Biochemist: The target is the lysozyme inhibitor LprI N-terminal domain-containing protein from Massilia: MATAPAPAQSDTLAQIKSLIGKAECSSDSQCQILPIGARPCGGPAGYLAWSTAKTPVSDVQALADRYRGEQQERNTRSGMLSDCRAIAPPAVSCRAGSCQLGDALDAR

The starting nanobody, numbered sequentially, is: QVQLQESGGGSVQPGGSLTLSCAASGYTDRFAIDGWFRQAPGKENEGVAAIFRLFGVTTYADSVKGRFTISRDNAKDTVYLRMNSLKPEDTAIYYCASWGGSSARANSAEYWGQGTQVTVSS

The two are predicted to dock like this:
């Protein structure tokens, strides 16, 4: 570990998670899927659950766009070396007062 | 009610290009996901590409990656599939589909178009 990352904004994913918080909800309709990051072959690197009842859409969008851009830039510098698999969006529902991702089987 | 109408299908030589369009009416959920699926004769329905309306994030099947591009014009409520470097294996009926951004529906689209034929042959 030769060098530490720059201190500012080195963990945009942590900022997203902090913004989303507990993803508090009272119904499934408040829960949405957040695609995060970018894979070298395109598409998101993963997903988070978030609540439109507690988190402003514009704030989530801004941080998610920033994180995706950071990963796209990293991928461009490193080239296309890894496997490319499509990641199907998971289901999302309100459980125990929080938005939670589920298996695709549970989603149906 | 919600209606999806595909257009832009046709016949093309291998290596050629086509752009499919899917016009939507009555479905304005900004959290929805739009996608393209295809079915070749005797084969199961295959997801081709998807786009998140709010985030503009796209996903692609491995078989079309690098050749196909999905996009959406939010002002027109229209989704496009730009298909380049077409191969005979891409011959299929192409369907556009949409599903909402909430609740469990990852493999089950809520709305489907009627389909448009794409044929790639010399």
């Amino acid at each position: 570990m030769a060098t530490a990352p720059a201190p500012a904004q080195s963990d945009t994913l942590a900022q997203i998670k902090s913004l989303i918080g507990k993803a508090e909800c009272s119904s499934d309709s408040q829960c949405q899927i957040l695609p995060i990051g970018a894979r070298p072959c395109g598409g998101p690197a993963g997903y988070l659950a978030w609540s439109t009842a507690k988190t402003p859409v514009s704030d989530v969008q801004a941080l998610a766009d920033r994180y995706r851009g950071e990963q796209q830039e990293r991928n461009t510098r490193s080239g296309m070396l890894s496997d490319c698999r499509a990641i199907a969006p998971p289901a999302v529902s309100c459980r125990a007062g929080s938005c939670q991702l589920g298996d695709a089987l549970d989603a149906r | 009610q919600v209606q999806l109408q595909e257009s832009g299908g046709g016949s093309v030589q291998p290596g050629g290009s086509l752009t499919l369009s899917c016009a939507a009416s009555g479905y304005t959920d900004r959290f929805a996901i739009d996608g393209w699926f295809r079915q070749a004769p005797g084969k199961e329905n295959e997801g081709v590409a998807a786009i998140f309306r709010l985030f503009g994030v796209t996903t692609y099947a491995d078989s079309v990656k690098g050749r196909f591009t999905i996009s959406r014009d939010n002002a027109k409520d229209t989704v496009y599939l730009r298909m380049n470097s077409l191969k005979p294996e891409d011959t299929a009926i192409y369907y556009c589909a949409s599903w909402g951004g909430s609740s469990a529906r990852a493999n089950s689209a809520e709305y489907w178009g009627q389909g448009t034929q794409v044929t790639v042959s010399s």

Structural biologist: Every structure and binding outcome here comes from computation, and none from measurement.

Biochemist: The first step is V57I in the binder's CDR2, where valine rests against target P35, P44 and R68. What happens?

Structural biologist: It is predicted to be deleterious, and the variant cannot be placed reliably. There may be little room for an extra methyl group.

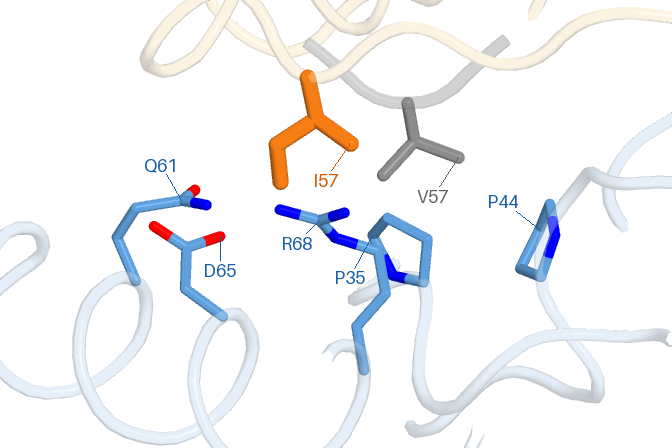
Binder V57I near target P35, P44 and R68, with the old side chain gray, the new one orange and target residues blue. Dashes in these pictures mark polar contacts in a single prediction; the text goes by what most predictions agree on, which may be fewer bonds.

Biochemist: And F31Y/F55S? Binder F31 in CDR1 lies against target Q32, W50, T52 and V57, while F55 in CDR2 meets target L34, P35 and Q61.

Structural biologist: The pair is predicted to be deleterious, leaving the binding mode uncertain. Losing the F55 ring could forfeit nonpolar contact, though the two effects are not separated.

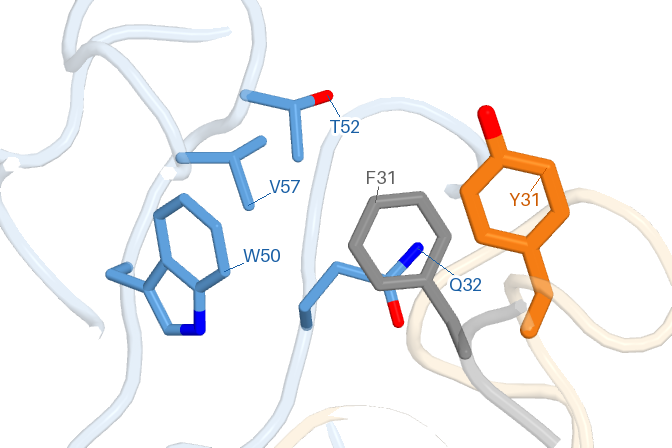
F31Y, overlaid on the earlier pose, near target Q32, W50, T52 and V57.

Biochemist: What about A104R in CDR3, where alanine only grazes target A91?

Structural biologist: This is predicted to be beneficial and becomes the incumbent. Arginine forms a salt bridge with target D28, and its backbone hydrogen-bonds to that of the target's own A104. The long, positive side chain probably helps by reaching a carboxylate that alanine cannot.

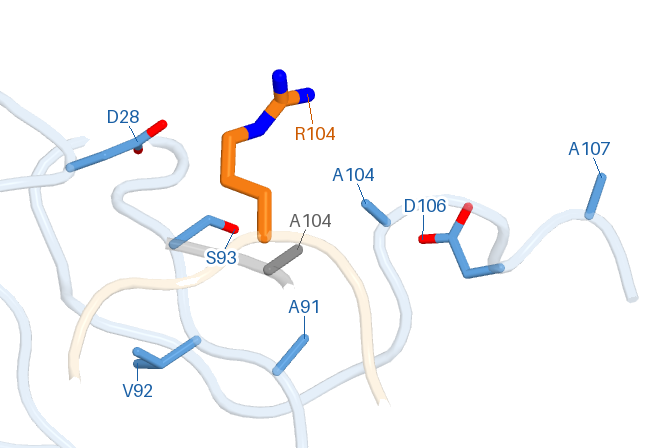
A104R among target D28, A91, V92, S93 and A104.

Biochemist: Next is F31Y/L54G. Binder F31 occupies the patch around target W50; L54 in CDR2 touches target V57 and Q61, with a backbone hydrogen bond to Q61.

Structural biologist: It is predicted to be strongly deleterious, with no dependable placement. Glycine removes leucine's nonpolar surface and may loosen the loop, but the tyrosine's share is unknown.

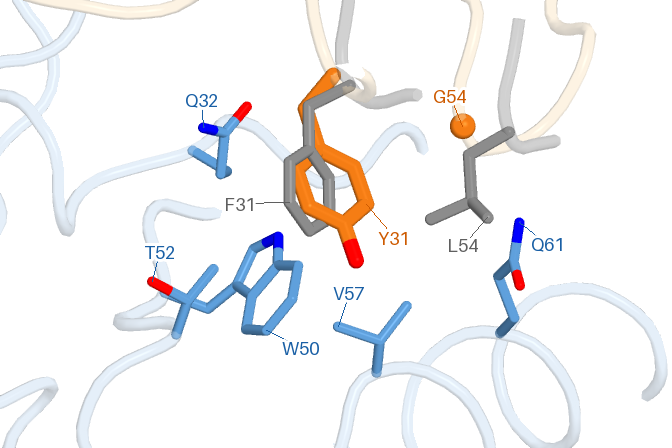
F31Y/L54G with target Q32, W50, T52, V57 and Q61.

Biochemist: How does F55W fare? In the incumbent, that phenylalanine nestles against target L34, P35, V60 and Q61.

Structural biologist: The substitution is predicted to be highly deleterious, and no clear binding mode emerges. Tryptophan is aromatic too, so this site seems to demand a particular size and shape.

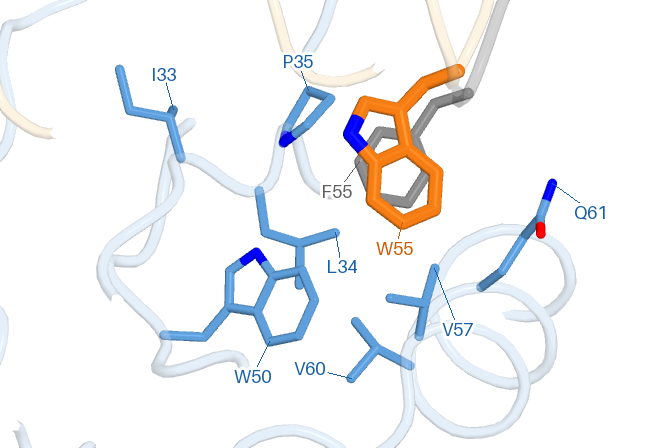
F55W beside target L34, P35, V60 and Q61.

Biochemist: Then F55I/S102T, changing that same ring by target L34 and P35, plus a CDR3 serine touching target S29?

Structural biologist: Together they are predicted to be strongly deleterious, and the docking is unreliable. Branched isoleucine may poorly imitate a flat ring, although threonine could also contribute.

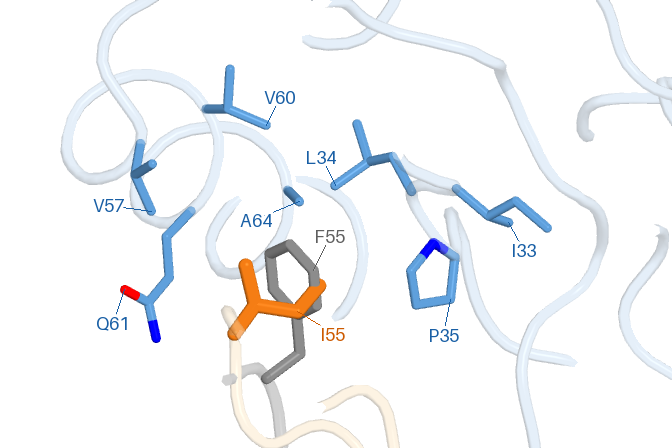
F55I near target L34, P35, V60 and Q61.

Biochemist: What of N107S in CDR3, where asparagine brushes target A88?

Structural biologist: That is predicted to be neutral, so the incumbent stays. Serine touches A88 just as lightly, suggesting that the amide contributes little.

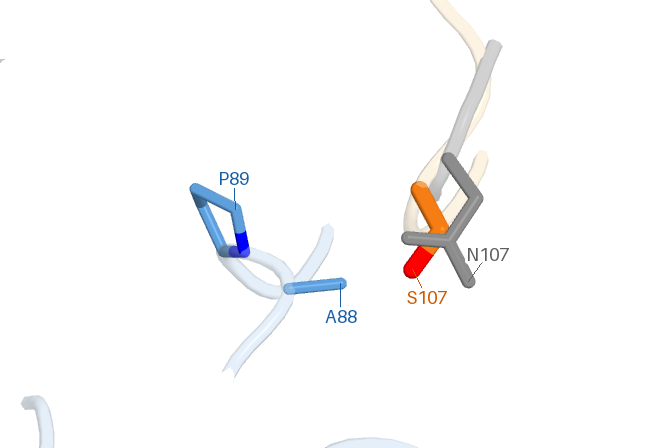
N107S next to target A88 and P89.

Biochemist: Now F52S/S102K. Binder F52 in CDR2 contacts target I33, P35, Y47 and P89, and S102 sits against target S29.

Structural biologist: This step is predicted to be severely deleterious, and the binder finds no convincing position. Serine would leave a hydrophobic patch uncovered, while lysine might crowd the S29 region. Either could be responsible.

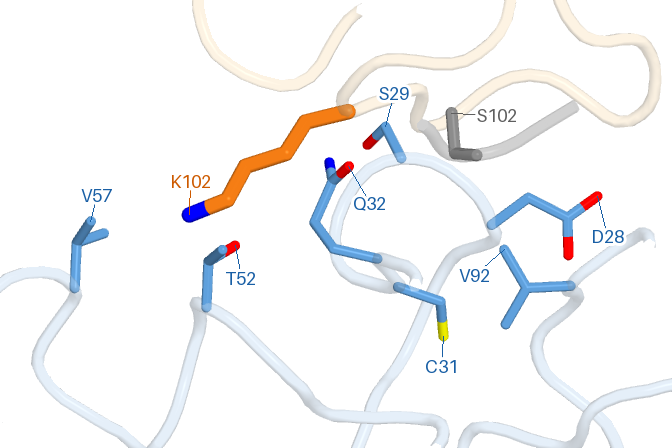
S102K, overlaid on the earlier pose, near target D28, S29, C31 and Q32.

Biochemist: And F31M, replacing the ring that lies against target Q32, W50, T52 and V57?

Structural biologist: On its own it is predicted to be strongly deleterious, with the complex poorly defined. Methionine is hydrophobic but flexible, so I infer that a rigid aromatic face matters beside W50.

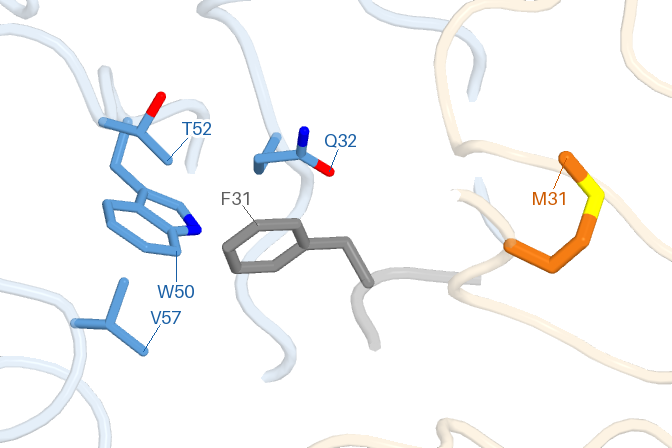
F31M, overlaid on the earlier pose, with target Q32, W50, T52 and V57.

Biochemist: What about F31Q/R104G? They replace the ring by target W50 and the arginine paired with target D28.

Structural biologist: The combination is predicted to be highly deleterious and yields no trustworthy arrangement. Losing both an aromatic contact and a salt bridge is a plausible cause, though I cannot divide the cost.

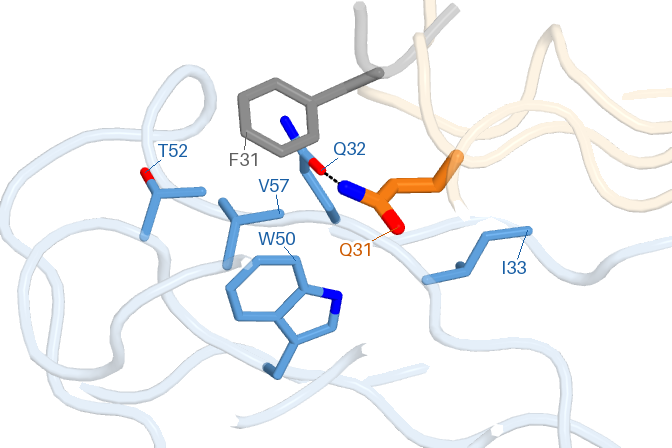
F31Q near target Q32, W50, T52 and V57.

Biochemist: Next, F52L/R104D, involving the ring against target I33, P35, Y47 and P89, and again the partner of target D28.

Structural biologist: These are predicted to be strongly deleterious, leaving the orientation unresolved. Aspartate could repel D28, and leucine may cover the nonpolar patch less fully. Neither effect is isolated.

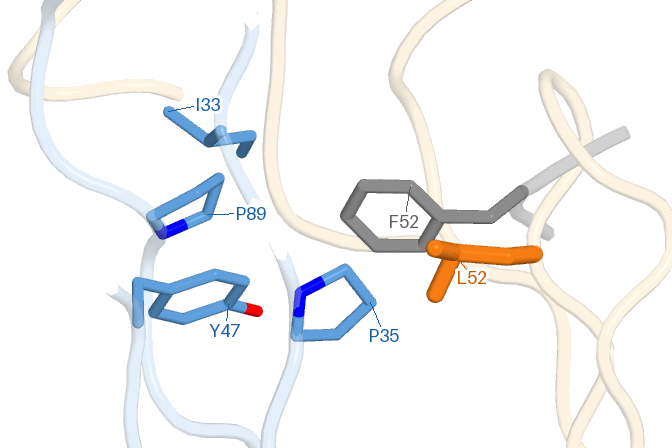
F52L with target I33, P35, Y47 and P89.

Biochemist: How about L54F/G101F? Binder L54 touches target V57 and hydrogen-bonds to Q61 through its backbone; G101 in CDR3 skims target C31, Q32, I33 and V92.

Structural biologist: The pair is predicted to be deleterious, and the binder shifts. F54 still meets V57 and Q61 but loses the hydrogen bond, while F101 leans on Q32. Added bulk at either position may displace the loops.

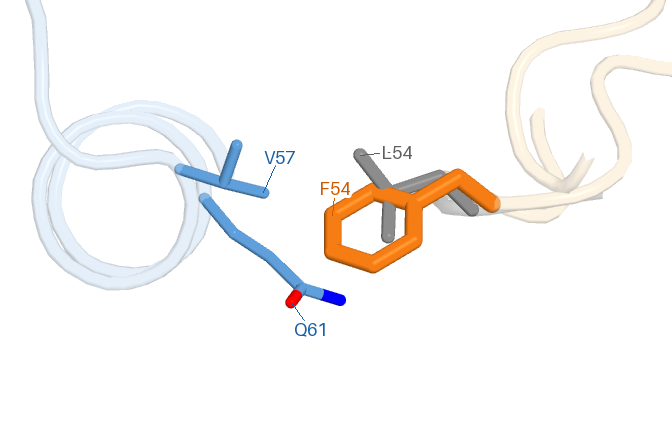
L54F beside target V57 and Q61.

Biochemist: And I33Y/F55D? The binder's I33 in CDR1 rests on target P89, and F55 on target L34, P35, V60 and Q61.

Structural biologist: This is predicted to be severely deleterious, without a credible docked structure. Burying aspartate against a largely nonpolar surface is probably costly, and tyrosine may be too large by P89.

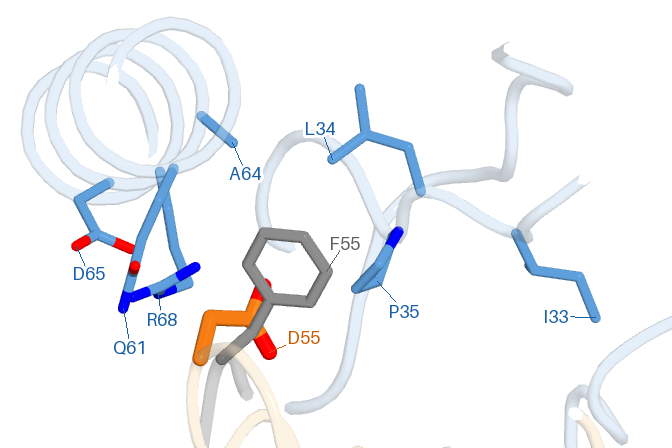
F55D, overlaid on the earlier pose, near target L34, P35, Q61 and A64.

Biochemist: Now F31Y/A50S. Binder F31 has its contacts with target Q32, W50, T52 and V57, while A50 in CDR2 makes no consistent contact.

Structural biologist: The step is predicted to be beneficial, giving a new incumbent. Y31 keeps the same neighbors, S50 lightly touches target I87, and framework D62 gains contact with target C84. Neither substitution can take sole credit, but tyrosine is evidently tolerated here. That points toward F55S and L54G as the likelier liabilities in its earlier pairings.

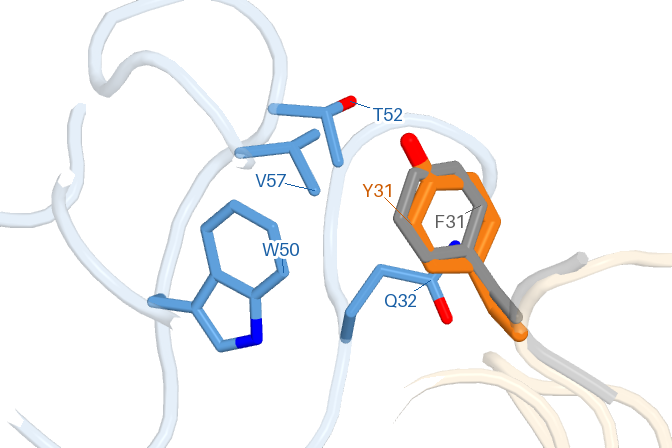
F31Y against target Q32, W50, T52 and V57.

Biochemist: What does F55Y do? The phenylalanine currently contacts target L34, P35 and Q61.

Structural biologist: It is predicted to be strongly deleterious. The binder adopts a different pose, with Y55 against target P35, G43, P44 and R68 and hydrogen-bonded to the G37 backbone. Perhaps the original site cannot accommodate the hydroxyl. A new hydrogen bond does not guarantee a better interface.

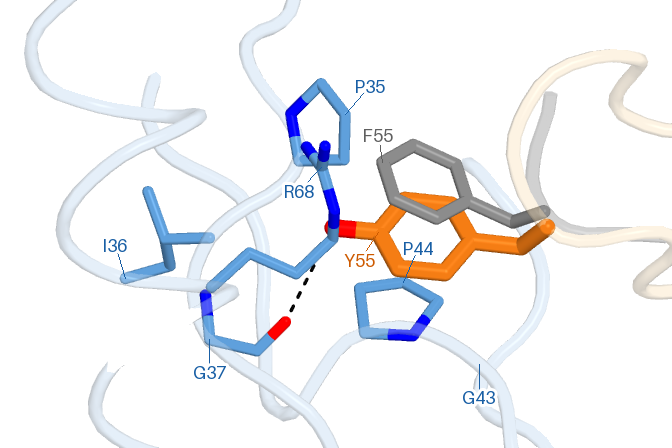
F55Y near target P35, G37, G43, P44 and R68, with the earlier binder overlaid on the variant's pose.

Biochemist: And S103N in CDR3, where serine makes a backbone-to-backbone hydrogen bond with target V92?

Structural biologist: That substitution is predicted to be highly deleterious. Asparagine only brushes target A91 and V92, and the hydrogen bond disappears. A larger side chain may disturb the loop geometry that aligns the backbones.

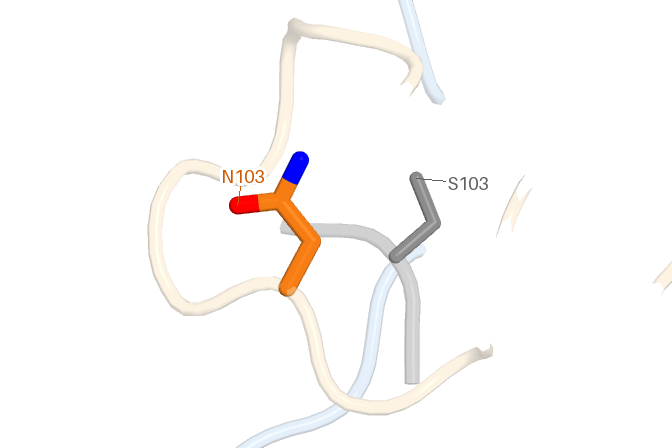
S103N, with no target residue near enough to be drawn.

Biochemist: Next is Y31F/N107G/E110D. Binder Y31 lies in the patch around target W50, N107 grazes target A88, and E110 in CDR3 has no lasting contact.

Structural biologist: The trio is predicted to be beneficial and becomes the incumbent. F31 retains the same partners, G107 lightly touches target A88 and P89, and D110 still makes no stable contact. These small differences do not explain the gain or show which substitution supplies it.

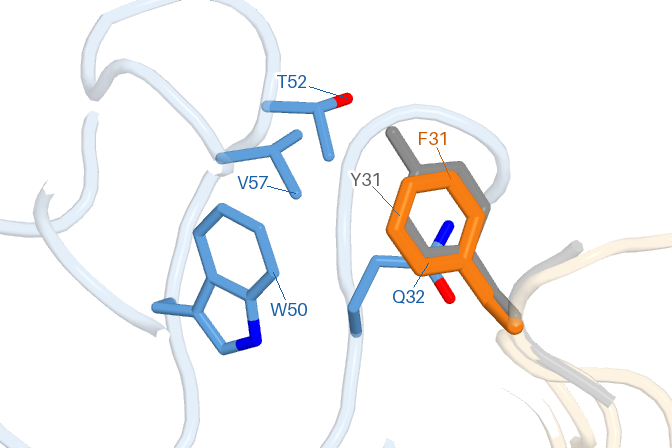
Y31F with target Q32, W50, T52 and V57.

Biochemist: What about T59W in CDR2, where threonine rests against target I87?

Structural biologist: It is predicted to be strongly deleterious. Tryptophan spreads across target A86, I87, A88 and P89, and the pose shifts. Binder R30 gains contact with target V57, F52 with target P89, and R104 hydrogen-bonds to target Q32. However, binder W99 loses target A88 and P89, and S102 loses a hydrogen bond to the target D28 backbone. The bulky ring seems to gain its contacts at the expense of CDR3.

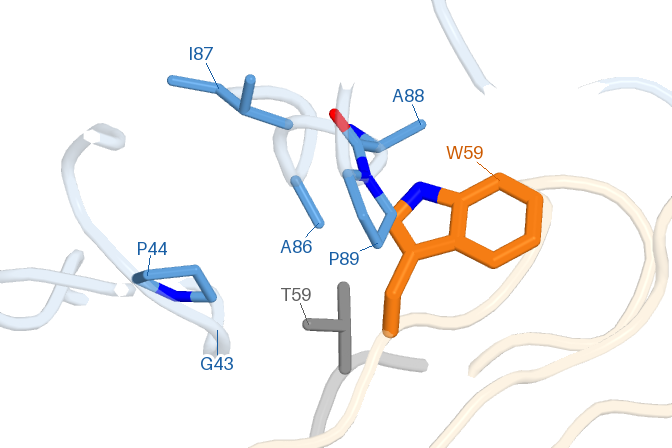
T59W beside target A86, I87, A88 and P89.

Biochemist: And G100R/A106G in CDR3? Binder G100 has no regular target contact, while the A106 backbone hydrogen-bonds to target D103.

Structural biologist: This pair is predicted to be beneficial and is carried forward. R100 has no persistent partner, and G106 trades the hydrogen bond for light contact with target P89, P90 and A91. Elsewhere, framework F37 gains target I87, and binder T59 gains target G43 and R85. The loop may settle differently and improve the fit indirectly, but neither substitution is isolated.

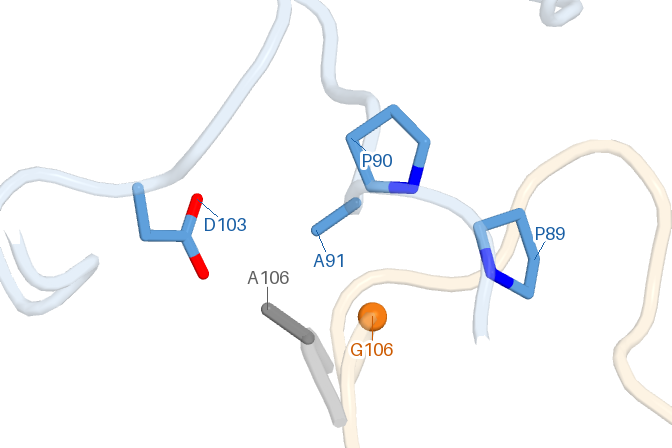
A106G near target P89, P90, A91 and D103.

Biochemist: Which design is best overall?

Structural biologist: That incumbent, carrying A50S/G100R/A104R/A106G/N107G/E110D, with F31 restored. It is predicted to be far better than the start, and its interface is modelled with confidence. Its sequence is: QVQLQESGGGSVQPGGSLTLSCAASGYTDRFAIDGWFRQAPGKENEGVASIFRLFGVTTYADSVKGRFTISRDNAKDTVYLRMNSLKPEDTAIYYCASWRGSSRRGGSADYWGQGTQVTVSS

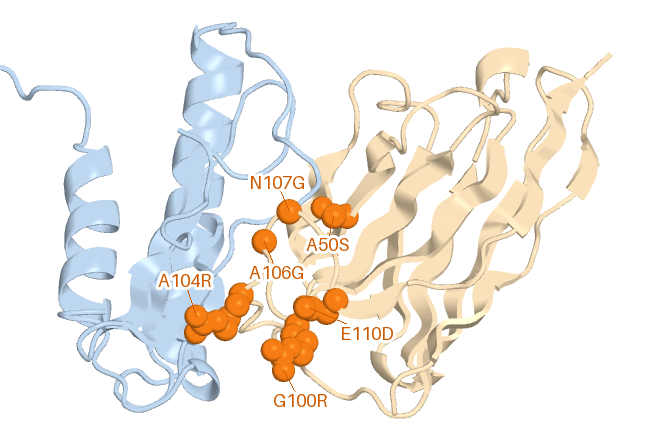
The final complex, with the target pale blue, the binder pale orange and side chains that differ from the start as orange spheres.

Biochemist: So what does this target want from a binder?

Structural biologist: The predictions favor closely fitted hydrophobic side chains in CDR1 and CDR2. Binder position 31 suits phenylalanine or tyrosine beside target W50, and position 55 suits phenylalanine against target L34, P35, V60 and Q61. Binder V57 by target P35 and P44, and T59 by target I87, appear best kept compact. F52 against target Y47 and L54 against target Q61 also look worth keeping, though they change only in combinations.

In CDR3, the predictions favor arginine at 104 for target D28, and serine at 103, whose backbone pairs with target V92. The final model also has binder I33 and W99 against target P89, and S50 hydrogen-bonded to the target I87 backbone. Glycines at binder 106 and 107 belong to favorable combinations, but their individual value is unknown.

The predictions argue against losing the ring at binder position 31, enlarging 57, 59 or 103, and replacing F55, even with another aromatic.